Target, a Clostridium transglycosylase (possibly one domain of it): MNVKCENANCKYEFEPQVKEQYLGAMIGETYFECPKCGAKYIICLDNCKTRKLKIKINNLKAWLSSGKVVITRRPRVAIELEMIINEHKQAMSKLMKGEYEWRYQTK

Starting minibinder, 88 residues: QNFPSSSNLYLLLQDEDITASELARLVREGRGEEAKRLARRALRRALGPDADNYELTVNVIEDAIIVQAERPDGDSRIFPANIDALLQ

The predicted pose of the binder on its target:
């Protein structure tokens, strides 16, 4: 699968190679680069809060799908999962709209 | 540092109550035209009044969805997002 670099003077077609780097302040960045011109395409950011929420979501989903949640408790666990998914959405929005938003806006 | 000027797809999808996981599912199921319609809805604000003149491609690569929008005059934009498989 190939993408075409968006730089007008490049337009190189390449297969994206996903990379990660640490930005400081416990913030991680997932991205890929054009191998010809070096243009960087940011896939997502993460921080301590979003990573912890992701672990909680994964654990609750695994518990629900295990068949080990008694039937009377399933509605409560499903509500908790929905709440944590919404908390993760809000944490991601705050992170992506925060001080790093300039990294992926049009100039 | 040279950063691309494209907007992040994750936030654009969120504003339309679409998930990257939903787009990825549609692509994997061979429903690429439905994925393109959803992607166009999410990208309309970013592409502006000429949004319908962009040809869209929607690709899944590892844990990322990548939407590329190209116009006949050569304007090309790339909008990636993490699929976030935990939210499927």
């Amino acid at each position: 699968m190939n993408v075409k670099c968006e730089n007008a003077n490049c337009k190189y077609e390449f297969e994206p190679q996903v990379k990660e780097q640490y930005l400081g302040a416990m913030i991680g960045e997932t991205y890929f680069e054009c191998p010809k011109c070096g243009a960087k395409y940011i896939i997502c950011l993460d921080n301590c809060k979003t990573r912890k929420l992701k672990i909680k979501i994964n654990n609750l989903k695994a518990w629900l799908s295990s068949g080990k949640v008694v039937i009377t408790r399933r509605p409560r666990v499903a509500i908790e999962l929905e709440m944590i998914i919404n908390e993760h959405k809000q944490a991601m929005s705050k992170l992506m709209k925060g001080e790093y938003e300039w990294r992926y806006q049009t100039k | 540092q040279n950063f691309p000027s494209s907007s992040n797809l994750y936030l654009l999808l969120q504003d339309e109550d679409i998930t990257a996981s939903e787009l990825a599912r549609l692509v994997r199921e061979g429903r690429g035209e439905e994925a393109k319609r959803l992607a166009r809805r999410a990208l309309r604000r970013a592409l502006g009044p000429d949004a319908d003149n962009y040809e869209l491609t929607v690709n899944v690569i590892e844990d990322a969805i990548i939407v590329q929008a190209e116009r006949p005059d050569g304007d090309s934009r790339i909008f990636p997002a993490n699929i976030d498989a935990l939210l499927q």

The binder's strands lie against target V3, P16, F32 and I43, while its opening loop runs past target E6 and K40. Its first helix meets the helical stretch from K89 to K97, and its tail reaches K54 and K61. All structures and binding effects here come from computer models, with nothing measured.

Each trial alters the parent, the best design so far. Changed positions are the binder's, and the residues they touch are the target's.

Q: P80 rests on target F32 and I43, and N82 on C44. What is the predicted outcome of P to E at position 80 with N to G at 82?

A: Greatly impaired binding, with no reliable pose. A charge against this hydrophobic patch may be costly, as may glycine's flexibility.

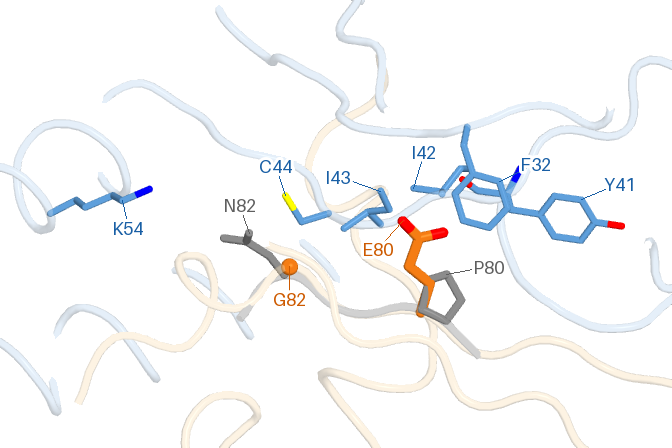
P to E at 80 and N to G at 82 on the parent's pose, near target F32, I43 and C44, with old side chains gray, new ones orange and target residues blue. Throughout, dashed lines are the polar contacts of just the one model drawn; the text counts only contacts that most of the models share.

Q: L11 touches target S93, M96 and K97, and G74's backbone hydrogen-bonds to K11. With L to F at position 11 and G to P at 74, is affinity predicted to rise or fall?

A: It falls steeply, and the model finds no convincing placement. The ring may fit poorly, or proline may forbid a backbone shape that glycine allows.

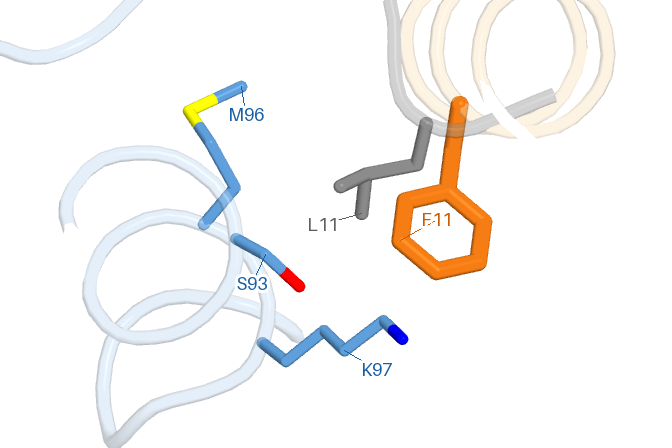
L to F at 11 on the parent's pose, beside target S93, M96 and K97.

Q: S5's backbone hydrogen-bonds to target E6, and I66 touches V3, P16 and F32. Briefly: S to D at position 5, I to V at 66, and predicted binding?

A: Little effect. D5 makes no lasting contact, and V66 loses P16 but keeps V3 and F32, apparently enough hydrophobic cover.

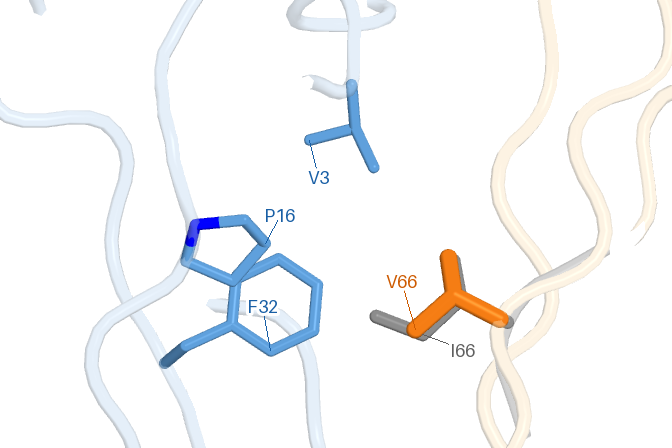
I to V at 66, with target V3, P16 and F32.

Q: L11 lies against the target helix, and Q68 touches target K4 and hydrogen-bonds to its backbone. Does L to A at position 11 with Q to N at 68 strengthen the modelled hold?

A: No, it weakens. N68 keeps the hydrogen bond and touches V3, while A11 loses steady contact. Alanine is probably too short to reach the helix.

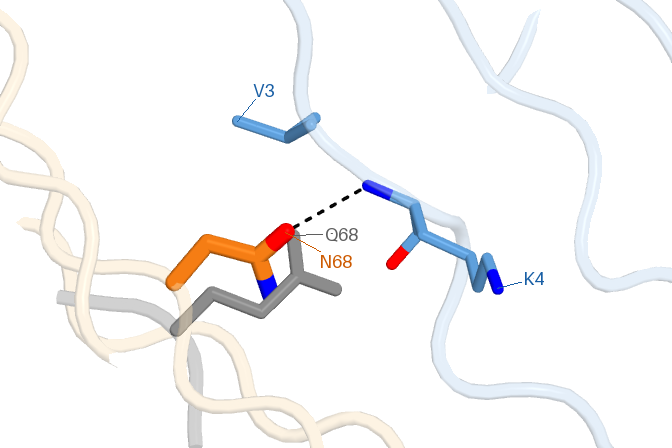
Q to N at 68, with target V3 and K4.

Q: L11 spans target S93, M96 and K97, while R77 grazes E6. What is the predicted net effect of L to W at position 11 and R to H at 77?

A: A net loss. H77 still grazes E6, but W11 keeps only S93. This surface seems to suit leucine's shape better than a broad ring.

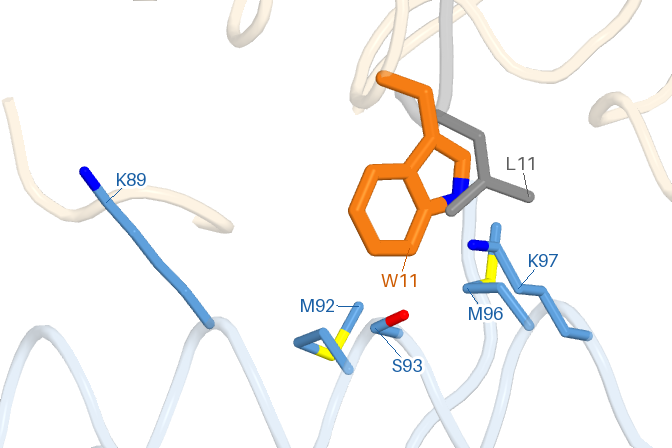
L to W at 11, with target S93, M96 and K97.

Q: E62 leans on target V18, and A81 skims I43. How does predicted binding respond to E to W at position 62 and A to Q at 81?

A: It is impaired. W62 finds no stable contact, Q81 still skims I43, and binder L11 loses target M96. The added bulk apparently finds nothing to fill.

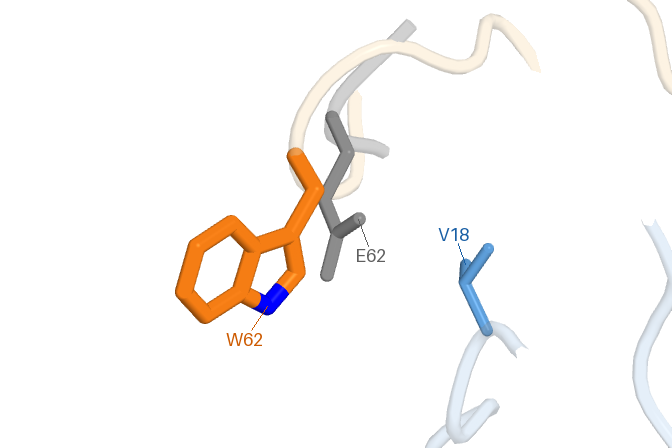
E to W at 62, with target V18.

Q: P4 sits against target K40 and Y41, and E62 against V18. Does P to G at position 4 with E to Q at 62 gain or lose predicted affinity?

A: Neither, to speak of. G4 trades packing for a backbone hydrogen bond with K40, perhaps an even exchange. Q62 keeps V18, so the charge there seems dispensable.

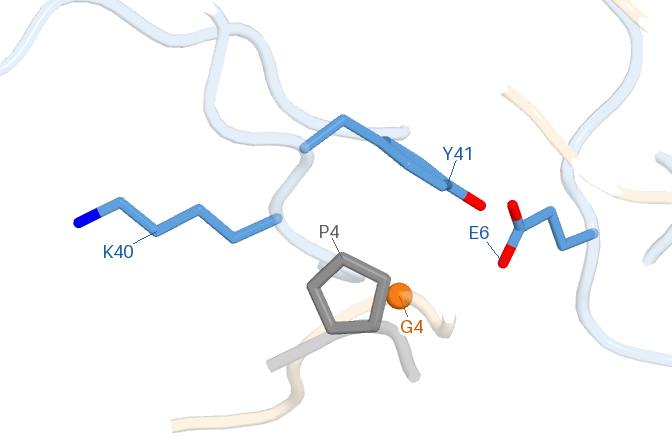
P to G at 4, with target E6, K40 and Y41.

Q: P4 touches target K40 and Y41, and Q68 bonds to K4's backbone. In brief: P to L at position 4, Q to S at 68, and predicted binding?

A: It improves, and this variant becomes the parent. L4 packs against K40, I42 and Y104, and binder F3 gains target E6, N7 and A39. S68 gives up the K4 bond and only brushes V3. Leucine's hydrophobic reach probably helps seat the loop, though the changes are not tested apart.

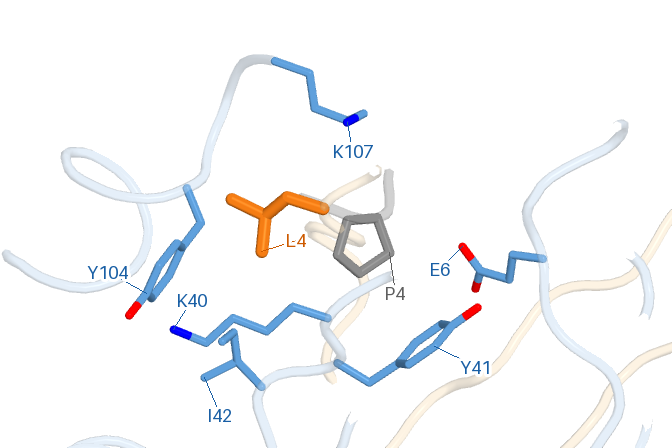
P to L at 4, with target K40, I42 and Y104.

Q: L4 now meets target K40, I42 and Y104, and P80 meets I43. Is the modelled hold stronger with L to S at position 4 and P to A at 80?

A: No, weaker. A80 keeps I43. S4 bonds to K40's backbone and touches Y41 but loses I42 and Y104, and binder F3 sheds its recent gains. Serine likely lacks the hydrophobic bulk to anchor the loop.

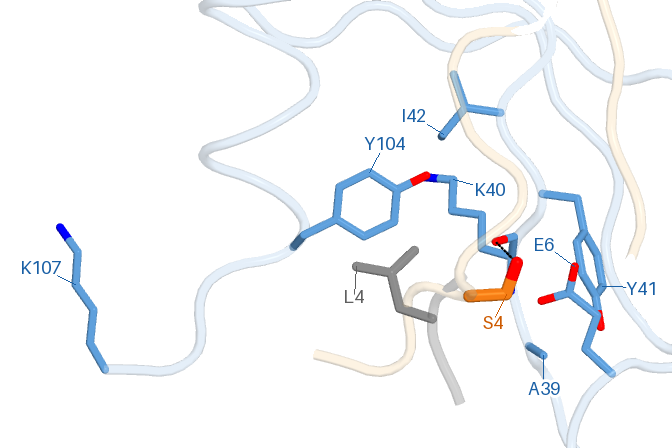
L to S at 4, with target K40, Y41, I42 and Y104.

Q: L4 bridges target K40, I42 and Y104, and E62 touches V18. What net effect is computed for L to S at position 4 with E to D at 62?

A: A large loss. S4 keeps only Y104, binder F3 and S5 lose their backbone bonds to target K40, and D62 hardly reaches V18. The loop seems to slip, and the shorter acid may add to the cost.

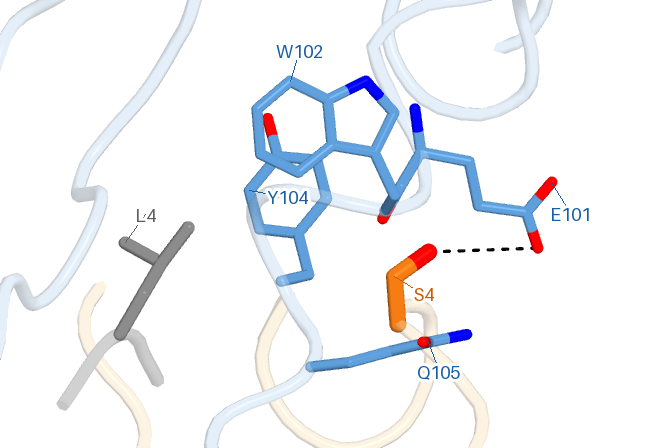
L to S at 4, with the parent laid onto the new pose, near target W102, Y104 and Q105.

Q: I61 contacts target M1 and P16, and R77 brushes E6. What outcome is predicted for I to F at position 61 with R to Q at 77?

A: Impaired binding. Both new residues keep the old partners, though binder A85 loses target I57. The contacts leave the drop largely unexplained.

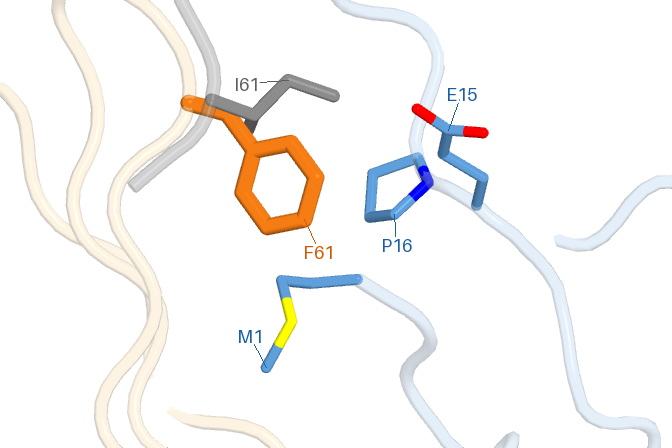
I to F at 61, with target M1, E15 and P16.

Q: G74's backbone bonds to target K11, and A81 skims I43. Which way does predicted affinity move with G to A at position 74 and A to E at 81?

A: Sharply down, with no trustworthy pose. As with proline, replacing G74 may strain the backbone, but a charge beside I43 could also be responsible.

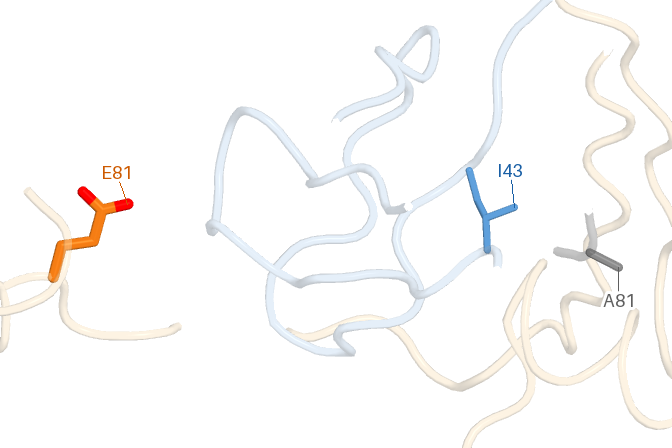
A to E at 81 on the parent's pose, near target I43.

Q: S5 hydrogen-bonds to target E6 and K40's backbone and touches Y41, while R77 grazes E6. Briefly: S to R at position 5, R to K at 77, and predicted binding?

A: Much weaker. K77 still grazes E6, but R5 swaps serine's partners for Y104, and binder F3 loses target E6, N7 and A39. Arginine may be too long for the loop's seat.

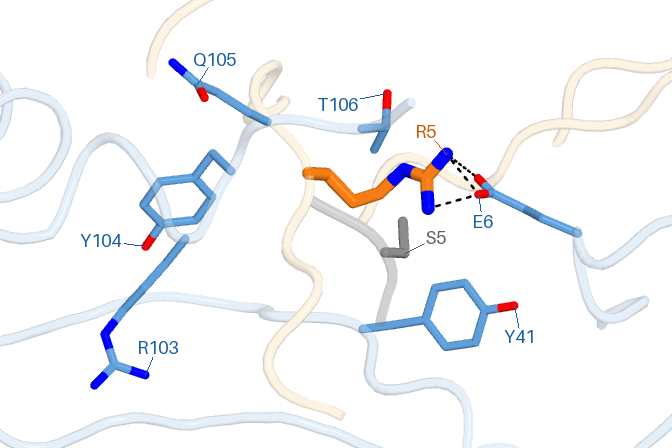
S to R at 5, with the parent laid onto the new pose, near target E6, Y41 and Y104.

Q: D75 skims target K11, and L86's backbone bonds to K61. Does D to Y at position 75 with L to F at 86 tighten the modelled hold?

A: Yes, and this variant becomes the parent. F86 keeps the bond and adds packing against K54, I57 and H88, while Y75 still only skims K11. The ring's cover of this helical surface is the likelier cause, outweighing contacts lost by binder S76 and A85.

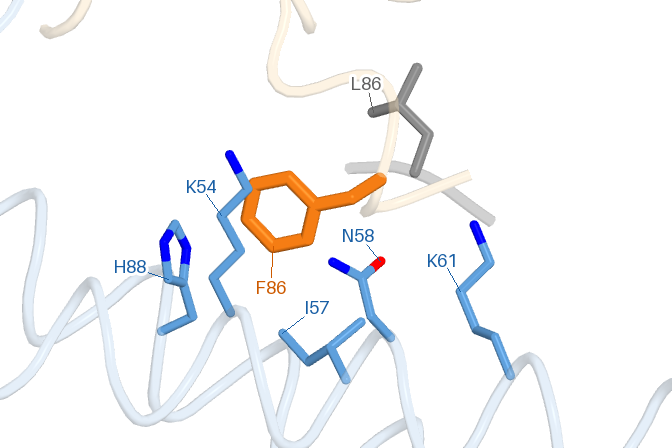
L to F at 86, with the parent laid onto the new pose, near target K54, I57, K61 and H88.

Q: I61 touches target P16, and I66 touches P16 and F32. What is the predicted net effect of I to L at position 61 and I to M at 66?

A: A net loss. Both reach M1, but M66 leaves P16, and binder S6 loses target Y104. Valine at 66 also left P16 without harm, so the explanation may lie in the strands preferring beta-branched side chains.

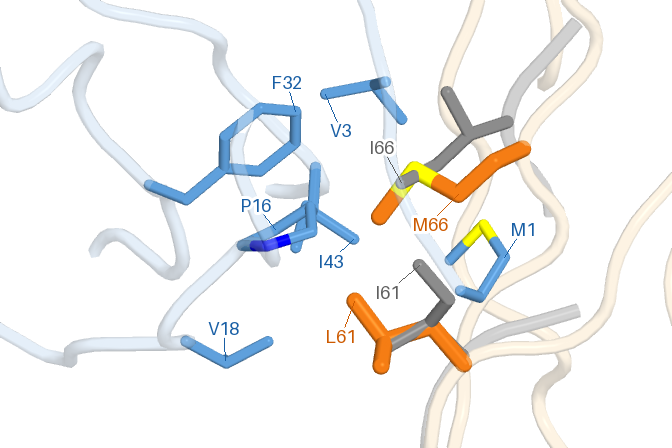
I to L at 61 and I to M at 66, with target M1, P16 and F32.

Q: N82 touches target C44, and F86 covers K54, I57 and H88. What binding outcome is expected from N to W at position 82 and F to S at 86?

A: Severe impairment. W82 keeps C44 and adds I43, but S86 loses the packing and the K61 bond, merely brushing K61 and I85. The tail has probably lost its anchor.

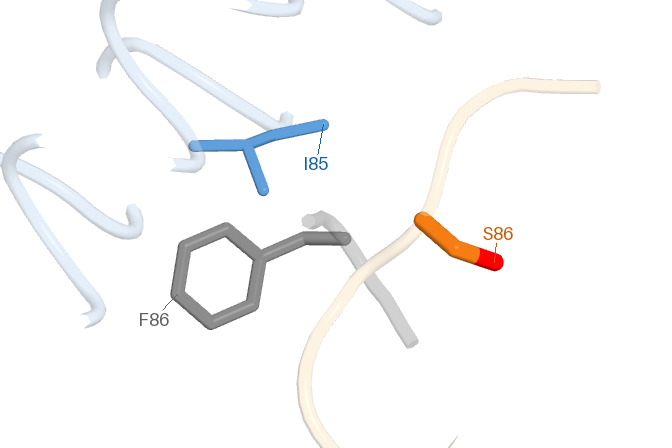
F to S at 86, with the parent laid onto the new pose, near target I85.

Q: Y10 lies on target M92 and M96, and N59 on M1. Does Y to E at position 10 with N to G at 59 raise or lower predicted affinity?

A: It lowers it. E10 keeps only M96, and G59 scarcely meets M1. Methionines likely favor an aromatic face over a carboxylate.

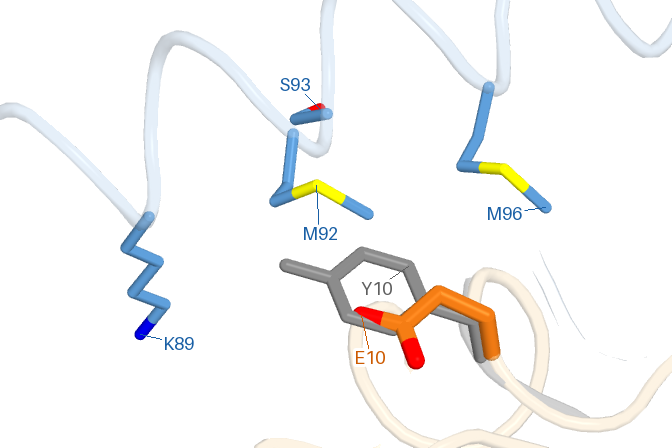
Y to E at 10, with target M92 and M96.

Q: N8 hydrogen-bonds to the backbone of target I42 and I43 and touches Y100, and N59 touches M1. In short: N to I at position 8, N to V at 59, and predicted binding?

A: Far weaker. I8 holds no steady contact, V59 only grazes N2, and binder F3 loses target E6, N7 and A39. Isoleucine cannot supply the amide's hydrogen bonds, which probably pin the loop.

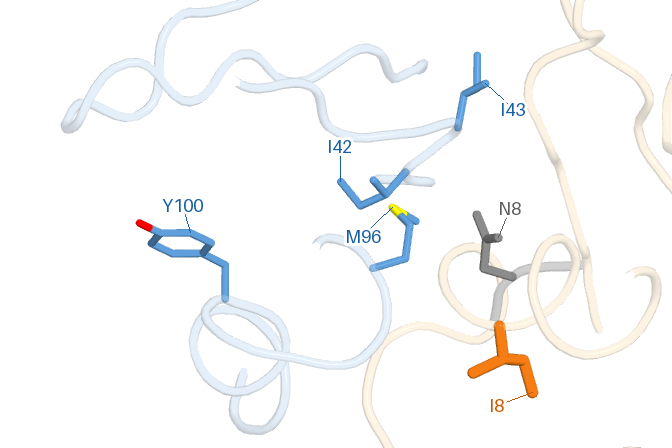
N to I at 8, with target I42, I43 and Y100.

Q: Y10 covers target M92 and M96, and Q88's backbone bonds to K61. Does Y to E at position 10 with Q to A at 88 strengthen the modelled hold?

A: No, it weakens. A88 keeps the bond, while E10 again loses M92. The repeated drop alongside a different change points toward the missing tyrosine.

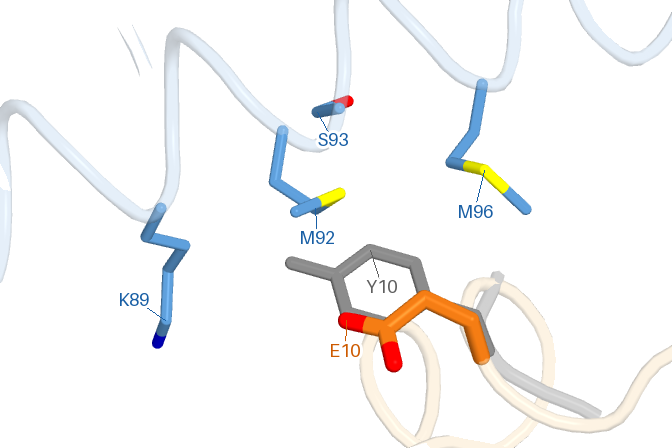
Y to E at 10, with target K89, M92, S93 and M96.

The best design carries P to L at position 4, Q to S at 68, D to Y at 75 and L to F at 86. It is predicted to bind far better than the start, with a confidently modelled interface.

Final sequence: QNFLSSSNLYLLLQDEDITASELARLVREGRGEEAKRLARRALRRALGPDADNYELTVNVIEDAIIVSAERPDGYSRIFPANIDAFLQ

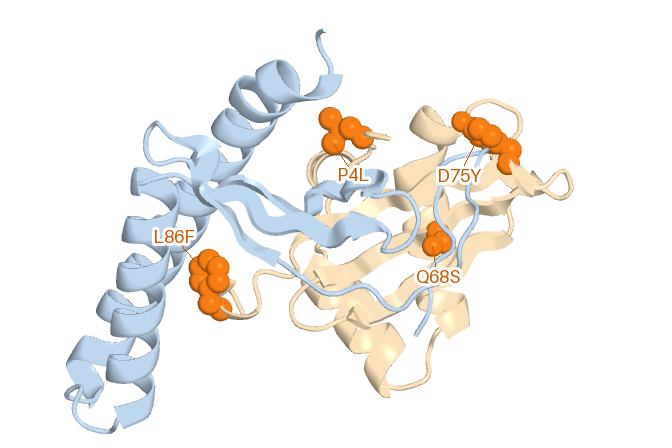
The final complex, target pale blue and binder pale orange, with side chains that differ from the start as orange spheres.

Since every trial pairs two changes, preferences for single positions remain inferences. The predictions favor hydrophobic anchors near both ends of the binder: leucine at 4 against target I42 and Y104, and phenylalanine at 86 against target K54, I57 and H88. The opening loop also does well with serine at 5 and asparagine at 8, which hydrogen-bond to the target's backbone. Binder Y10 and L11 suit the methionine-rich target helix. On the strands, the predictions favor isoleucine at 61, isoleucine or valine at 66, proline at 80 and glycine at 74, with glutamate or glutamine at 62 in the nearby loop.

They argue against serine at either anchor, arginine at 5, a hydrophobic replacement for N8, and rings or alanine at 11. They also disfavor acids at 10, 80 and 81, where the binder faces the target's hydrophobic side chains.